Mutating an antibody Fv against a DM13 domain

The binder, an antibody Fv, covered an acidic loop and the adjoining strands and loops of a DM13 domain-containing protein from Candidatus Peregrinibacteria. All structures and binding outcomes described here came from a model, and none was measured.

Target sequence: MKKTLIASVALLTLTACQGKSGNEQELSYLLENPLFAERYSEAMVDTMVELEIYEDPITNDEAKMKIIDKTKEKWLEVAQKSRADQRNGSKGSFTAIKEFTTGEVLFSDGKIYISPDFVSAPGPSLHFFLSTVVDPRDAAFPDETAIDIGLMRSNLGTSRYDVTTDVEPIKYRTLVLFDTELERIYGFAQISPLYK

Starting Fv: VH: QVQLQQPGAELVKPGASVKLSCKASGYTLNNHFIHWVKQRPGRGLEWIGRIQFSLGLTAYNEKFKSKATLTVDKPSSTAYMALSSLTSADSAVYYCARSATKHGFGLGYWGQGTTLTVSS VL: QAVVTQESALTTSPGETVTLTCRSSTGAVTDGNLANWVQEKPDHLFTGLIGGTSNRIPGVPARFSGSLIGDKAALTITGGQTEDEAIYFCALLLSGIRVFGGGTKLTVL

In silico complex, binder last:
């Protein structure tokens, strides 16, 4: 679990470094996604704690230990905020249907956030849809309530989407990954508030 | 103000095809569904199908799958229903209706209908 | 083969409350059937009243309300008015398609 999280963060960091072009790959932009921020902040704290656990020589430097301590304190606060932001939204995990689809989803403040460990099979025209239907297989998809969120921006890693249509989050509990040319449901996530 | 504009009447011969229009005015149809409904005198209403406007994705009543083809033209904000191999049984008033997703999930706003007459 | 059944005709008076019902041959009507109520007035003038069982379409008078009563969808007109004389259709979403009832002719004396 801890090694998988570190690998996921490292993979995303490498992807951002490879495609250095525009603000969407910058760490400050990625940290706006609470699913990303939680994992990054936990990895930051873990890295600082491991310096102490393994008694790295840097811990003998009083100035560096102050930096380590401040870094732990700051990033624990980021972790707490990111968890609170998730608790104030609606979350779910993808269930694969016709094609490989994994990861987590957060719907909060008019945005859909996709987790850093998101992976899907590719397709010629994959879109995310929000729907009120509990299981998209129970009706002809897209169903009458379905709202097109837009073309999937990446089949790997974190992303976010603005929900420009005013929706009632309590009624719109299903995010569907659907290929509009193949007319094929790849997977879906049922999203719900953690409290209430 | 939500308005759906349909031509008032169409006269066609048996065996021909016709393309009925439904134009939205004063707004775009992006995430909306356009439904098509047939009304014959004394026979009530029959749902023909629906089309998701921005993506052109359709669902049909099985009865009409071989008769009707639904399409959209996004630049003109217009939905179309093509009816093929017309017979006298196709003489009817045809309505388009838009779903009202914000205040319900059904047939909220209706066009005035196109009267199709199939006659020799 | 799904059939949606409504009363063929009902009579009411101004100020009275009347309830129209909508039944499915496939079973009890639920919120998932997204019941719609539509009013037809003379010269084929159709106006949507209710969508999603109970959601009033903007501009529809508050006297119109939608609900589930027992196994049926219902349209209730509280304090009916003479201009409410019309034909009322329900439409249920059944297995991905819309099925209309035969319509109820409401007469307001």
């Amino acid at each position: 679990m801890k090694k998988t999280l570190i690998a996921s963060v490292a993979l995303l960091t490498l992807t951002a470094c490879q495609g250095k072009s525009g603000n969407e790959q910058e760490l400050s932009y990625l940290l706006e996604n609470p699913l990303f921020a939680e994992r990054y902040s936990e990895a930051m704290v873990d890295t600082m704690v491991e310096l102490e656990i393994y008694e790295d020589p840097i811990t003998n430097d009083e100035a560096k230990m102050k930096i380590i301590d401040k870094t732990k304190e700051k990033w624990l606060e980021v972790a707490q905020k990111s968890r609170a932001d998730q608790r104030n939204g609606s979350k779910g995990s993808f269930t694969a249907i016709k094609e490989f689809t994994t990861g987590e989803v957060l719907f909060s403040d008019g945005k859909i956030y996709i987790s850093p460990d998101f992976v899907s099979a590719p397709g010629p025209s994959l879109h995310f849809f929000l729907s009120t239907v509990v299981d998209p297989r129970d009706a002809a998809f897209p169903d009458e309530t379905a709202i097109d969120i837009g073309l999937m921006r990446s089949n790997l890693g974190t992303s976010r989407y603005d929900v420009t249509t005013d929706v009632e989050p309590i009624k719109y509990r299903t995010l569907v990954l659907f290929d509009t040319e193949l007319e094929r449901i790849y997977g879906f996530a049922q999203i719900s508030p953690l409290y209430k | 103000q939500v308005q759906l504009q349909q031509p008032g009447a169409e006269l066609v011969k048996p065996g021909a095809s016709v393309k009925l229009s439904c134009k939205a005015s004063g707004y775009t149809l992006n995430n909306h569904f356009i439904h098509w409904v047939k009304q014959r005198p004394g026979r009530g209403l029959e749902w023909i199908g629906r089309i998701q406007f921005s993506l052109g994705l359709t669902a049909y009543n099985e009865k009409f799958k071989s008769k009707a083809t639904l399409t959209v033209d996004k630049p003109s904000s217009t939905a179309y229903m093509a009816l093929s191999s017309l017979t006298s049984a196709d003489s009817a008033v045809y309505y388009c209706a838009r779903s009202a997703t914000k205040h319900g999930f059904g047939l909220g706003y209706w066009g005035q209908g196109t009267t199709l007459t199939v006659s020799s | 083969q799904a059939v949606v059944t409504q009363e063929s005709a009902l009579t009411t008076s101004p100020g009275e409350t009347v309830t129209l019902t909508c039944r499915s041959s496939t079973g009890a009507v639920t919120d998932g059937n997204l019941a719609n109520w539509v009013q037809e007035k003379p010269d084929h003038l159709f106006t949507g009243l209710i969508g999603g069982t109970s959601n009033r379409i903007p501009g529809v008078p508050a006297r119109f309300s939608g609900s589930l009563i027992g196994d049926k969808a219902a349209l209730t007109i509280t304090g009916g008015q003479t201009e409410d004389e019309a034909i009322y259709f329900c439409a249920l979403l059944l297995s991905g398609i819309r099925v209309f009832g035969g319509g109820t002719k409401l007469t307001v004396l």

Binder residues are marked HC (heavy chain) or LC (light chain), and unmarked residues belong to the target. Numbering is sequential along each chain and follows no antibody scheme.

In the starting model, HC F33 lay along P142, D143 and E144, and LC R98 formed a salt bridge with E144. HC N31 hydrogen-bonded to the backbone of D148, while HC L55 and HC L57 covered a patch around F129 and T180. Each mutant was built on the best design so far, called the template, and compared with it.

With HC F105R in CDR-H3, predicted binding went down sharply. The phenylalanine had rested against T132, T145 and Y172, whereas the mutant could not be placed reliably. These uncharged neighbours probably suited a ring better than a charged side chain.

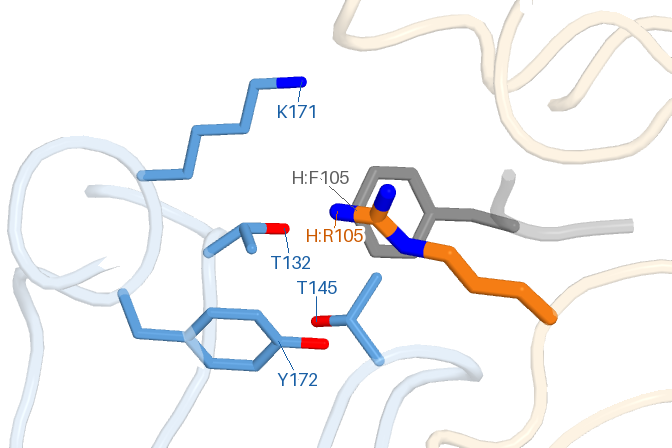
HC F105R near target T132, T145, K171 and Y172, with the old side chain gray, the new one orange and target residues blue. Here and below, any dashes link polar atoms that lie close in one sampled model; the description keeps to bonds found in a majority of the models.

With HC L55N, HC K102Y and LC L34K together, the modelled hold on the target loosened greatly. HC L55 had touched F129, D148 and T180, HC K102 had met D166, and LC L34 had met T145. No dependable complex emerged. Making two leucines polar may have cost hydrophobic contact, but the mutations could not be judged separately.

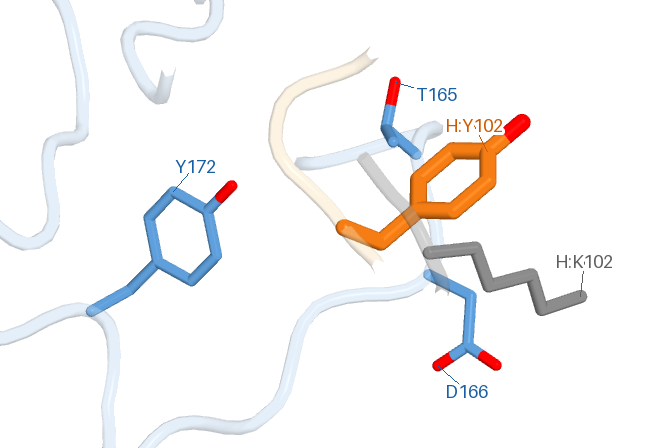
HC K102Y, overlaid on the template pose, near target T165, D166 and Y172.

The combination of HC F33S, HC L55N and HC K102M was predicted to be strongly affinity-reducing. Its position on the target was also unresolved. Serine could hardly cover P142 to E144 as the HC F33 ring had, and HC L55N again put an amide where leucine had met F129. Either was a plausible cause, though neither was isolated.

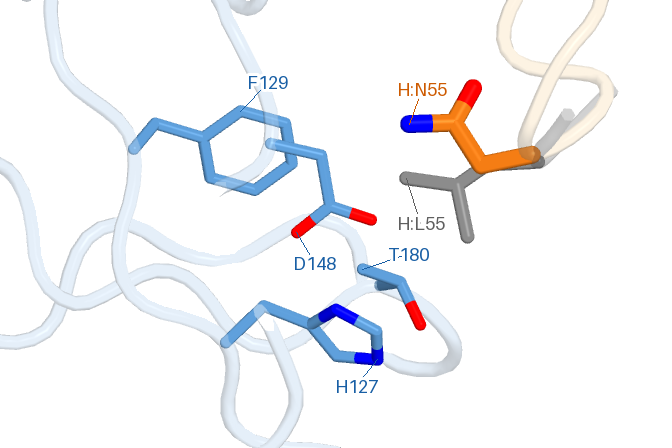
HC L55N, overlaid on the template pose, near target H127, F129, D148 and T180.

For predicted binding, the set HC R50P, HC L57Y and HC F105Q was highly detrimental. HC R50 had hydrogen-bonded to the backbone of A140 and touched E144, and proline could supply neither its charge nor its hydrogen-bond donors. The leucine against P142, T180 and E183 and the ring against Y172 were replaced at the same time, and no trustworthy arrangement was found.

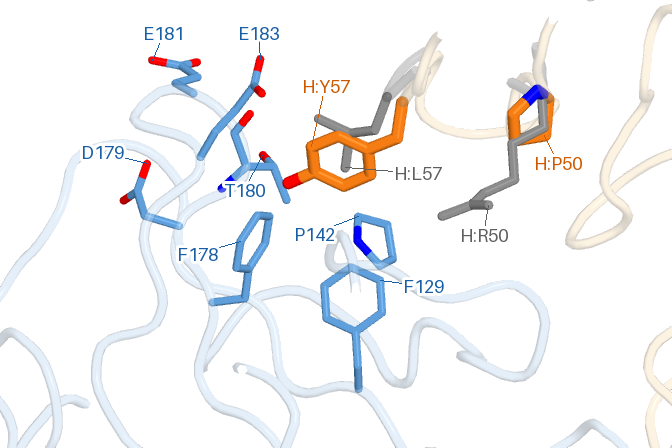
HC L57Y and HC R50P, overlaid on the template pose, with target F129, P142, F178, T180 and E183.

The computed binding call for HC Q52F in CDR-H2 was a gain. The glutamine had made no lasting contact, but the phenylalanine lay against D148, while HC F105 exchanged T132 for E144. The ring probably filled unused space at the interface. This mutant became the template.

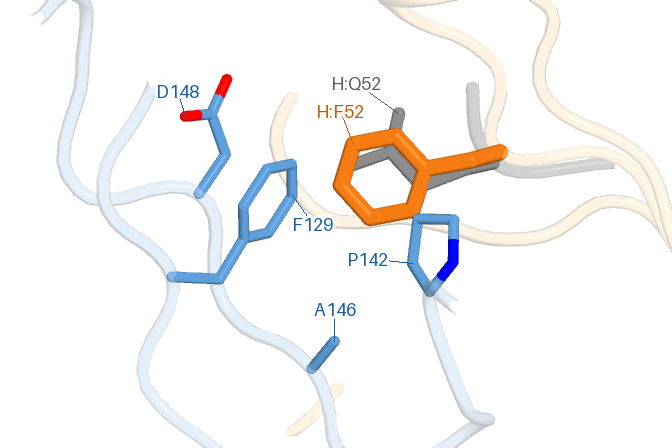
HC Q52F near target F129, P142, A146 and D148.

After HC L57V, predicted binding deteriorated severely. The leucine had reached P142, T180 and E183, and with valine the model found no convincing complex. Both residues are hydrophobic, so the shorter reach or beta-branching of valine was the likelier problem.

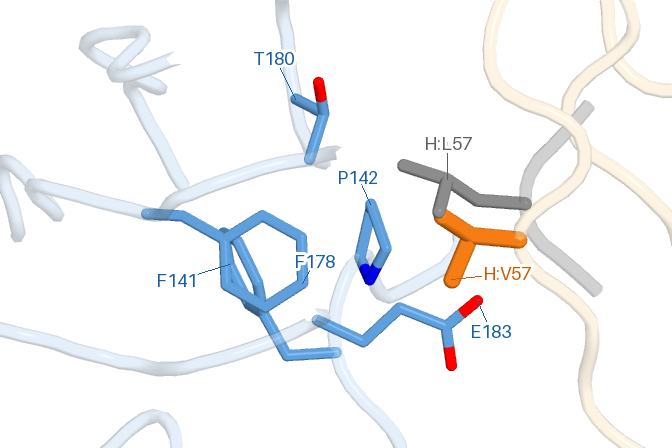
HC L57V near target F141, P142, F178, T180 and E183.

With HC F105L, predicted binding went down. The leucine touched V167 in place of the ring's partners E144, T145 and Y172. HC H103 gained contact with T165 and D166, but HC N31 lost I147. Taken with the arginine mutant, this suggested that hydrophobicity helped here and that a broad aromatic face served better still.

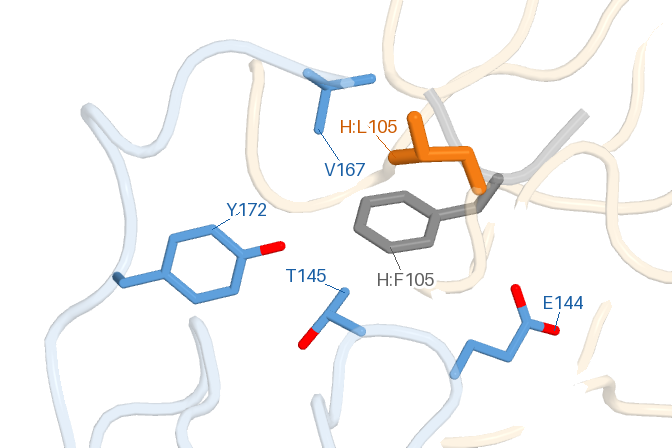
HC F105L near target E144, T145, V167 and Y172.

With HC L57Y, HC T101V and HC F105L, the modelled hold loosened greatly. The mutant had no reliable placement, so new contacts could not be read. HC T101 had touched I147, and valine kept its shape but removed its hydroxyl. The set also enlarged HC L57 and included the already unfavorable HC F105L, leaving the cause uncertain.

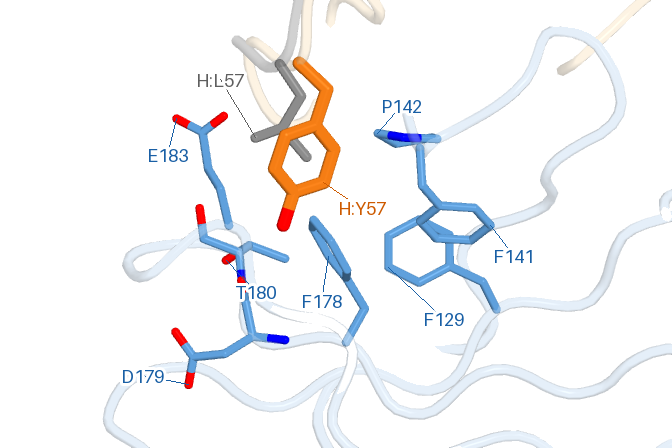
HC L57Y, overlaid on the template pose, near target F129, P142, F178, T180 and E183.

HC K102M alone, in CDR-H3, was predicted to be affinity-enhancing. The lysine had only grazed D166, whereas methionine settled against T165. HC H103 gained a hydrogen bond to the backbone of D166, although HC F105 lost E144. Apparently the positive charge had contributed little, and a flexible nonpolar chain fitted better. This mutant became the template, and it pointed to HC F33S or HC L55N as the trouble in the earlier combination.

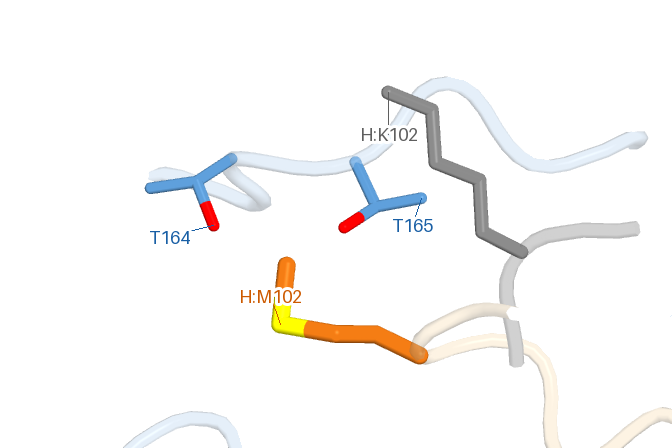
HC K102M near target T164 and T165, with the template overlaid on the mutant pose.

As far as predicted binding went, HC N31I in CDR-H1 was highly detrimental. The asparagine had touched I147 and D148 and hydrogen-bonded to the latter's backbone. Isoleucine kept no steady contact, and HC L55 lost T180. The inability of its side chain to form that bond probably mattered.

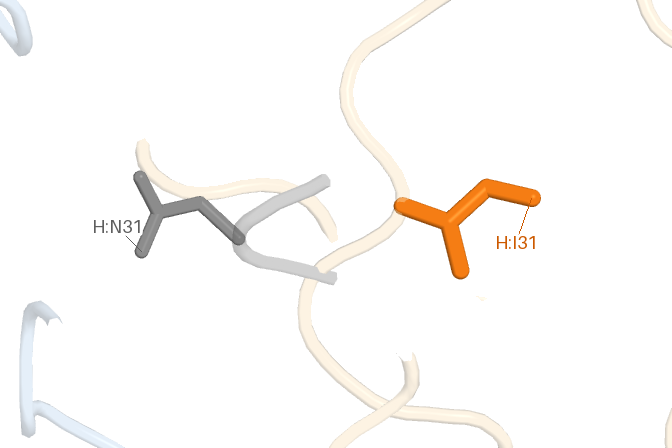
HC N31I, with the template overlaid on the mutant pose and no target residue close enough to draw.

The computed call for HC G104R with LC L93P and LC R98Y was a large loss. All three positions had bordered E144. The tyrosine still touched it but without a salt bridge, the proline only brushed it, and the new arginine found no partner. The binder shifted, losing the HC H35 contact with E144 and the hydrogen bonds from HC R50 and HC H103. Removing the salt bridge was a likely contributor, though it was not tested alone.

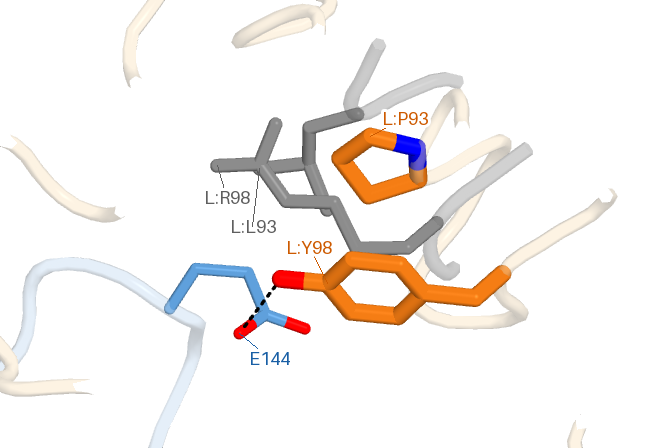
LC R98Y and LC L93P beside target E144.

After HC G108D, predicted binding remained comparable. Neither glycine nor aspartate engaged the target at this CDR-H3 position, which probably explained the tolerance. The hydrogen bond from HC H103 to D166 disappeared without evident cost. The template was retained.

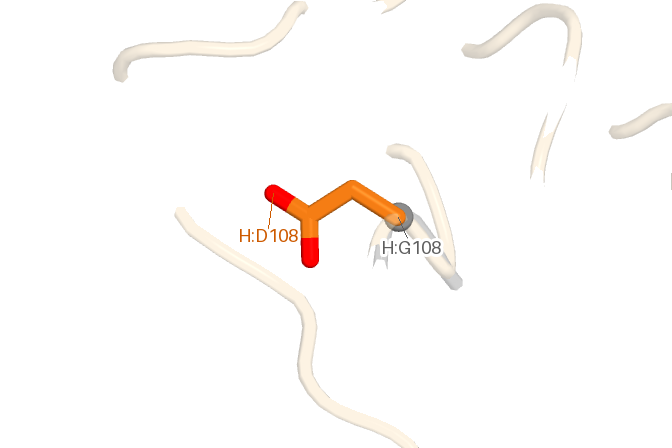
HC G108D, with no target residue close enough to draw.

With HC H103F, predicted binding went down steeply. The histidine had touched T165 and V167 and bonded to the backbone of D166. Phenylalanine made no persistent contact, and HC L55 lost T180. Since that bond had just appeared dispensable, poor accommodation of the larger ring was a more plausible explanation.

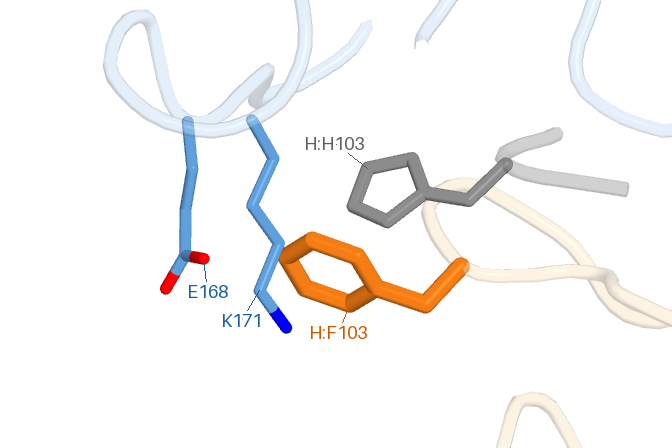
HC H103F with target E168 and K171, the template overlaid on the mutant pose.

With HC N31H, the modelled hold loosened greatly. No credible complex replaced the one in which asparagine met I147 and the backbone of D148. Histidine can form hydrogen bonds, so this result and the isoleucine result together suggested a need for the size and geometry of the small amide.

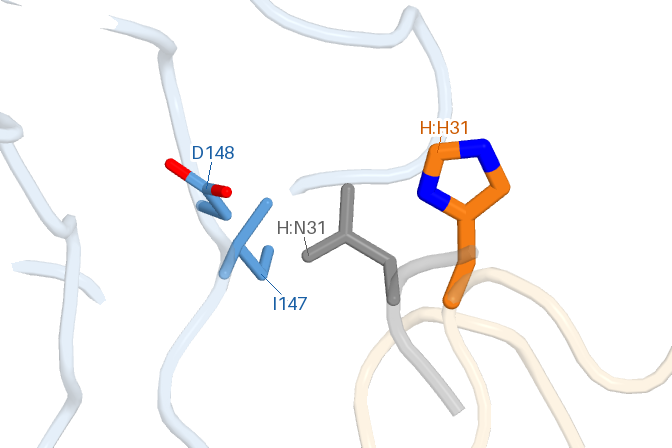
HC N31H near target I147 and D148.

The combination of HC H32D, HC H103P and HC G104P was predicted to be affinity-enhancing. The mutated residues themselves did little at the interface. HC position 32 stayed out of contact, HC P103 gave up the histidine's contacts and only skimmed Y172, and HC P104 lost the glycine's slight contact with E144. Elsewhere, HC F52 gained P142 and HC T101 gained E144 and T145, while HC H35 lost E144. The prolines may have stiffened CDR-H3 in a shape that seated HC T101 better, but no single mutation could be credited. This mutant became the template.

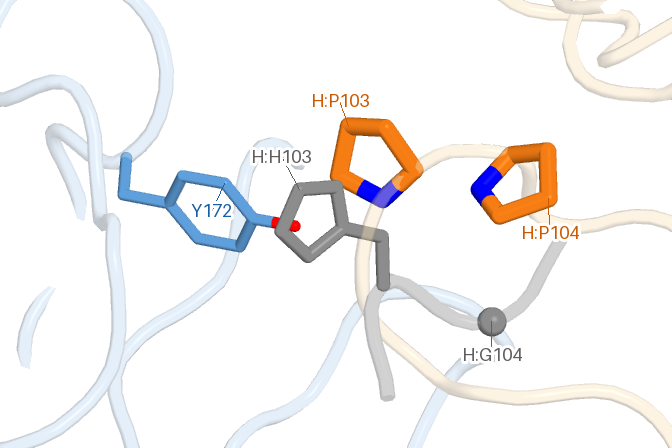
HC H103P and HC G104P near target Y172, with the template overlaid on the mutant pose.

For predicted binding, HC T101D with LC S95N and LC G96A was detrimental. The threonine had lain against E144, T145 and A146, hydrogen-bonding to the backbone of A146 and, through its own backbone, to Y172. Aspartate kept none of this, perhaps because the acidic loop repelled it. LC N95 lost a marginal contact with A139, while LC A96 gained a firmer one with A139 and A140. HC H35 and HC R50 also gained contacts, but HC F52 lost P142, HC M102 lost I147 and LC L93 lost E144. The threonine seemed the likeliest source of the loss, although it was not isolated.

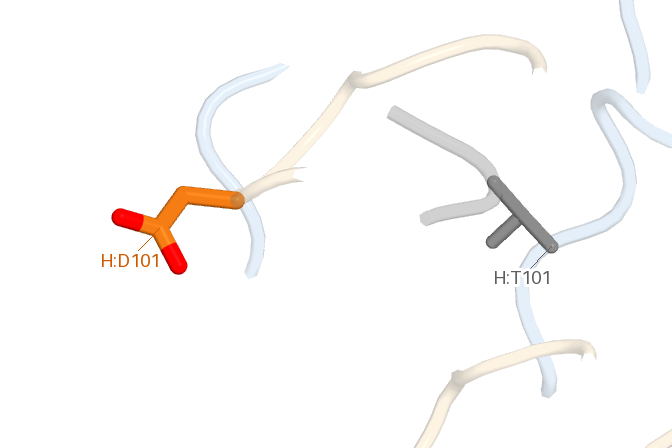
HC T101D, with the template overlaid on the mutant pose and no target residue close enough to draw.

The computed call for HC R50E was a large loss. In this template the arginine formed a salt bridge with E144 and a hydrogen bond to the backbone of P142. The glutamate mutant could not be positioned with any certainty, as might be expected from placing a negative charge beside D143 and E144.

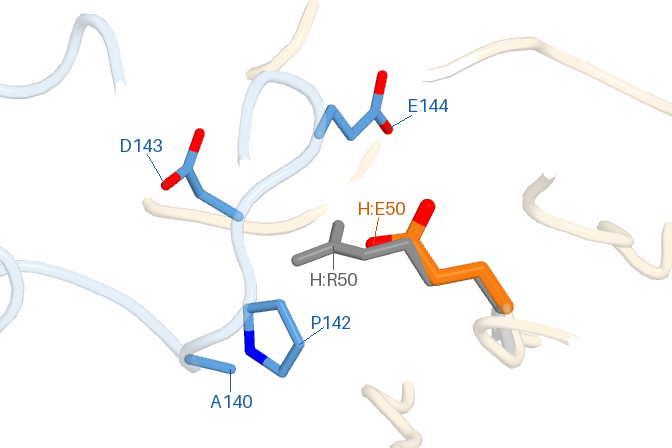
HC R50E, overlaid on the template pose, near target A140, P142, D143 and E144.

The best design overall carried HC H32D, HC Q52F, HC K102M, HC H103P and HC G104P. It was predicted to bind far better than the starting Fv, with a confidently modelled interface.

Final Fv: VH: QVQLQQPGAELVKPGASVKLSCKASGYTLNNDFIHWVKQRPGRGLEWIGRIFFSLGLTAYNEKFKSKATLTVDKPSSTAYMALSSLTSADSAVYYCARSATMPPFGLGYWGQGTTLTVSS VL: QAVVTQESALTTSPGETVTLTCRSSTGAVTDGNLANWVQEKPDHLFTGLIGGTSNRIPGVPARFSGSLIGDKAALTITGGQTEDEAIYFCALLLSGIRVFGGGTKLTVL

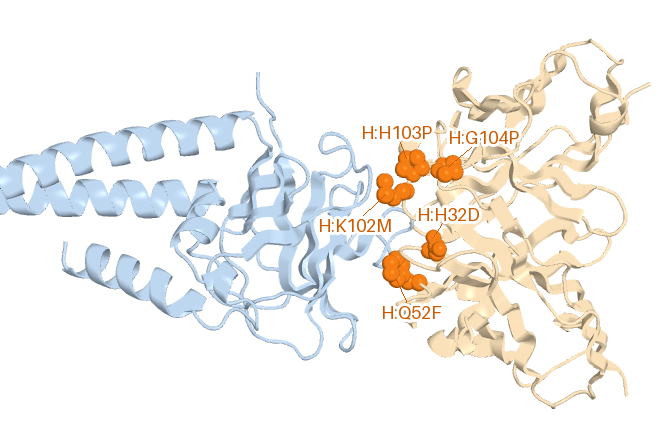
The final complex, with the target pale blue, the binder pale orange and side chains that differ from the start as orange spheres.

The predictions favored positive charge around E144, supplied by HC R50 and LC R98, and small polar side chains that could bond to the target backbone, with HC N31 at D148 and HC T101 at A146. Around these they favored well-fitted nonpolar residues: aromatic rings at HC F33 and HC F52 over P142 and at HC F105 against T145, leucine at HC L55 by F129 and at HC L57 by F178 and T180, and methionine at HC M102 against I147 and T165. Prolines at HC positions 103 and 104 were favored as part of a set that included HC H32D. The support for HC F33, HC L55, HC T101 and LC R98 came only from contacts and combined mutations, and so was less certain. The predictions disfavored acidic side chains facing the E144 loop, isoleucine or histidine at HC N31, shortening HC L57, phenylalanine at HC position 103, and removing the ring of HC F105.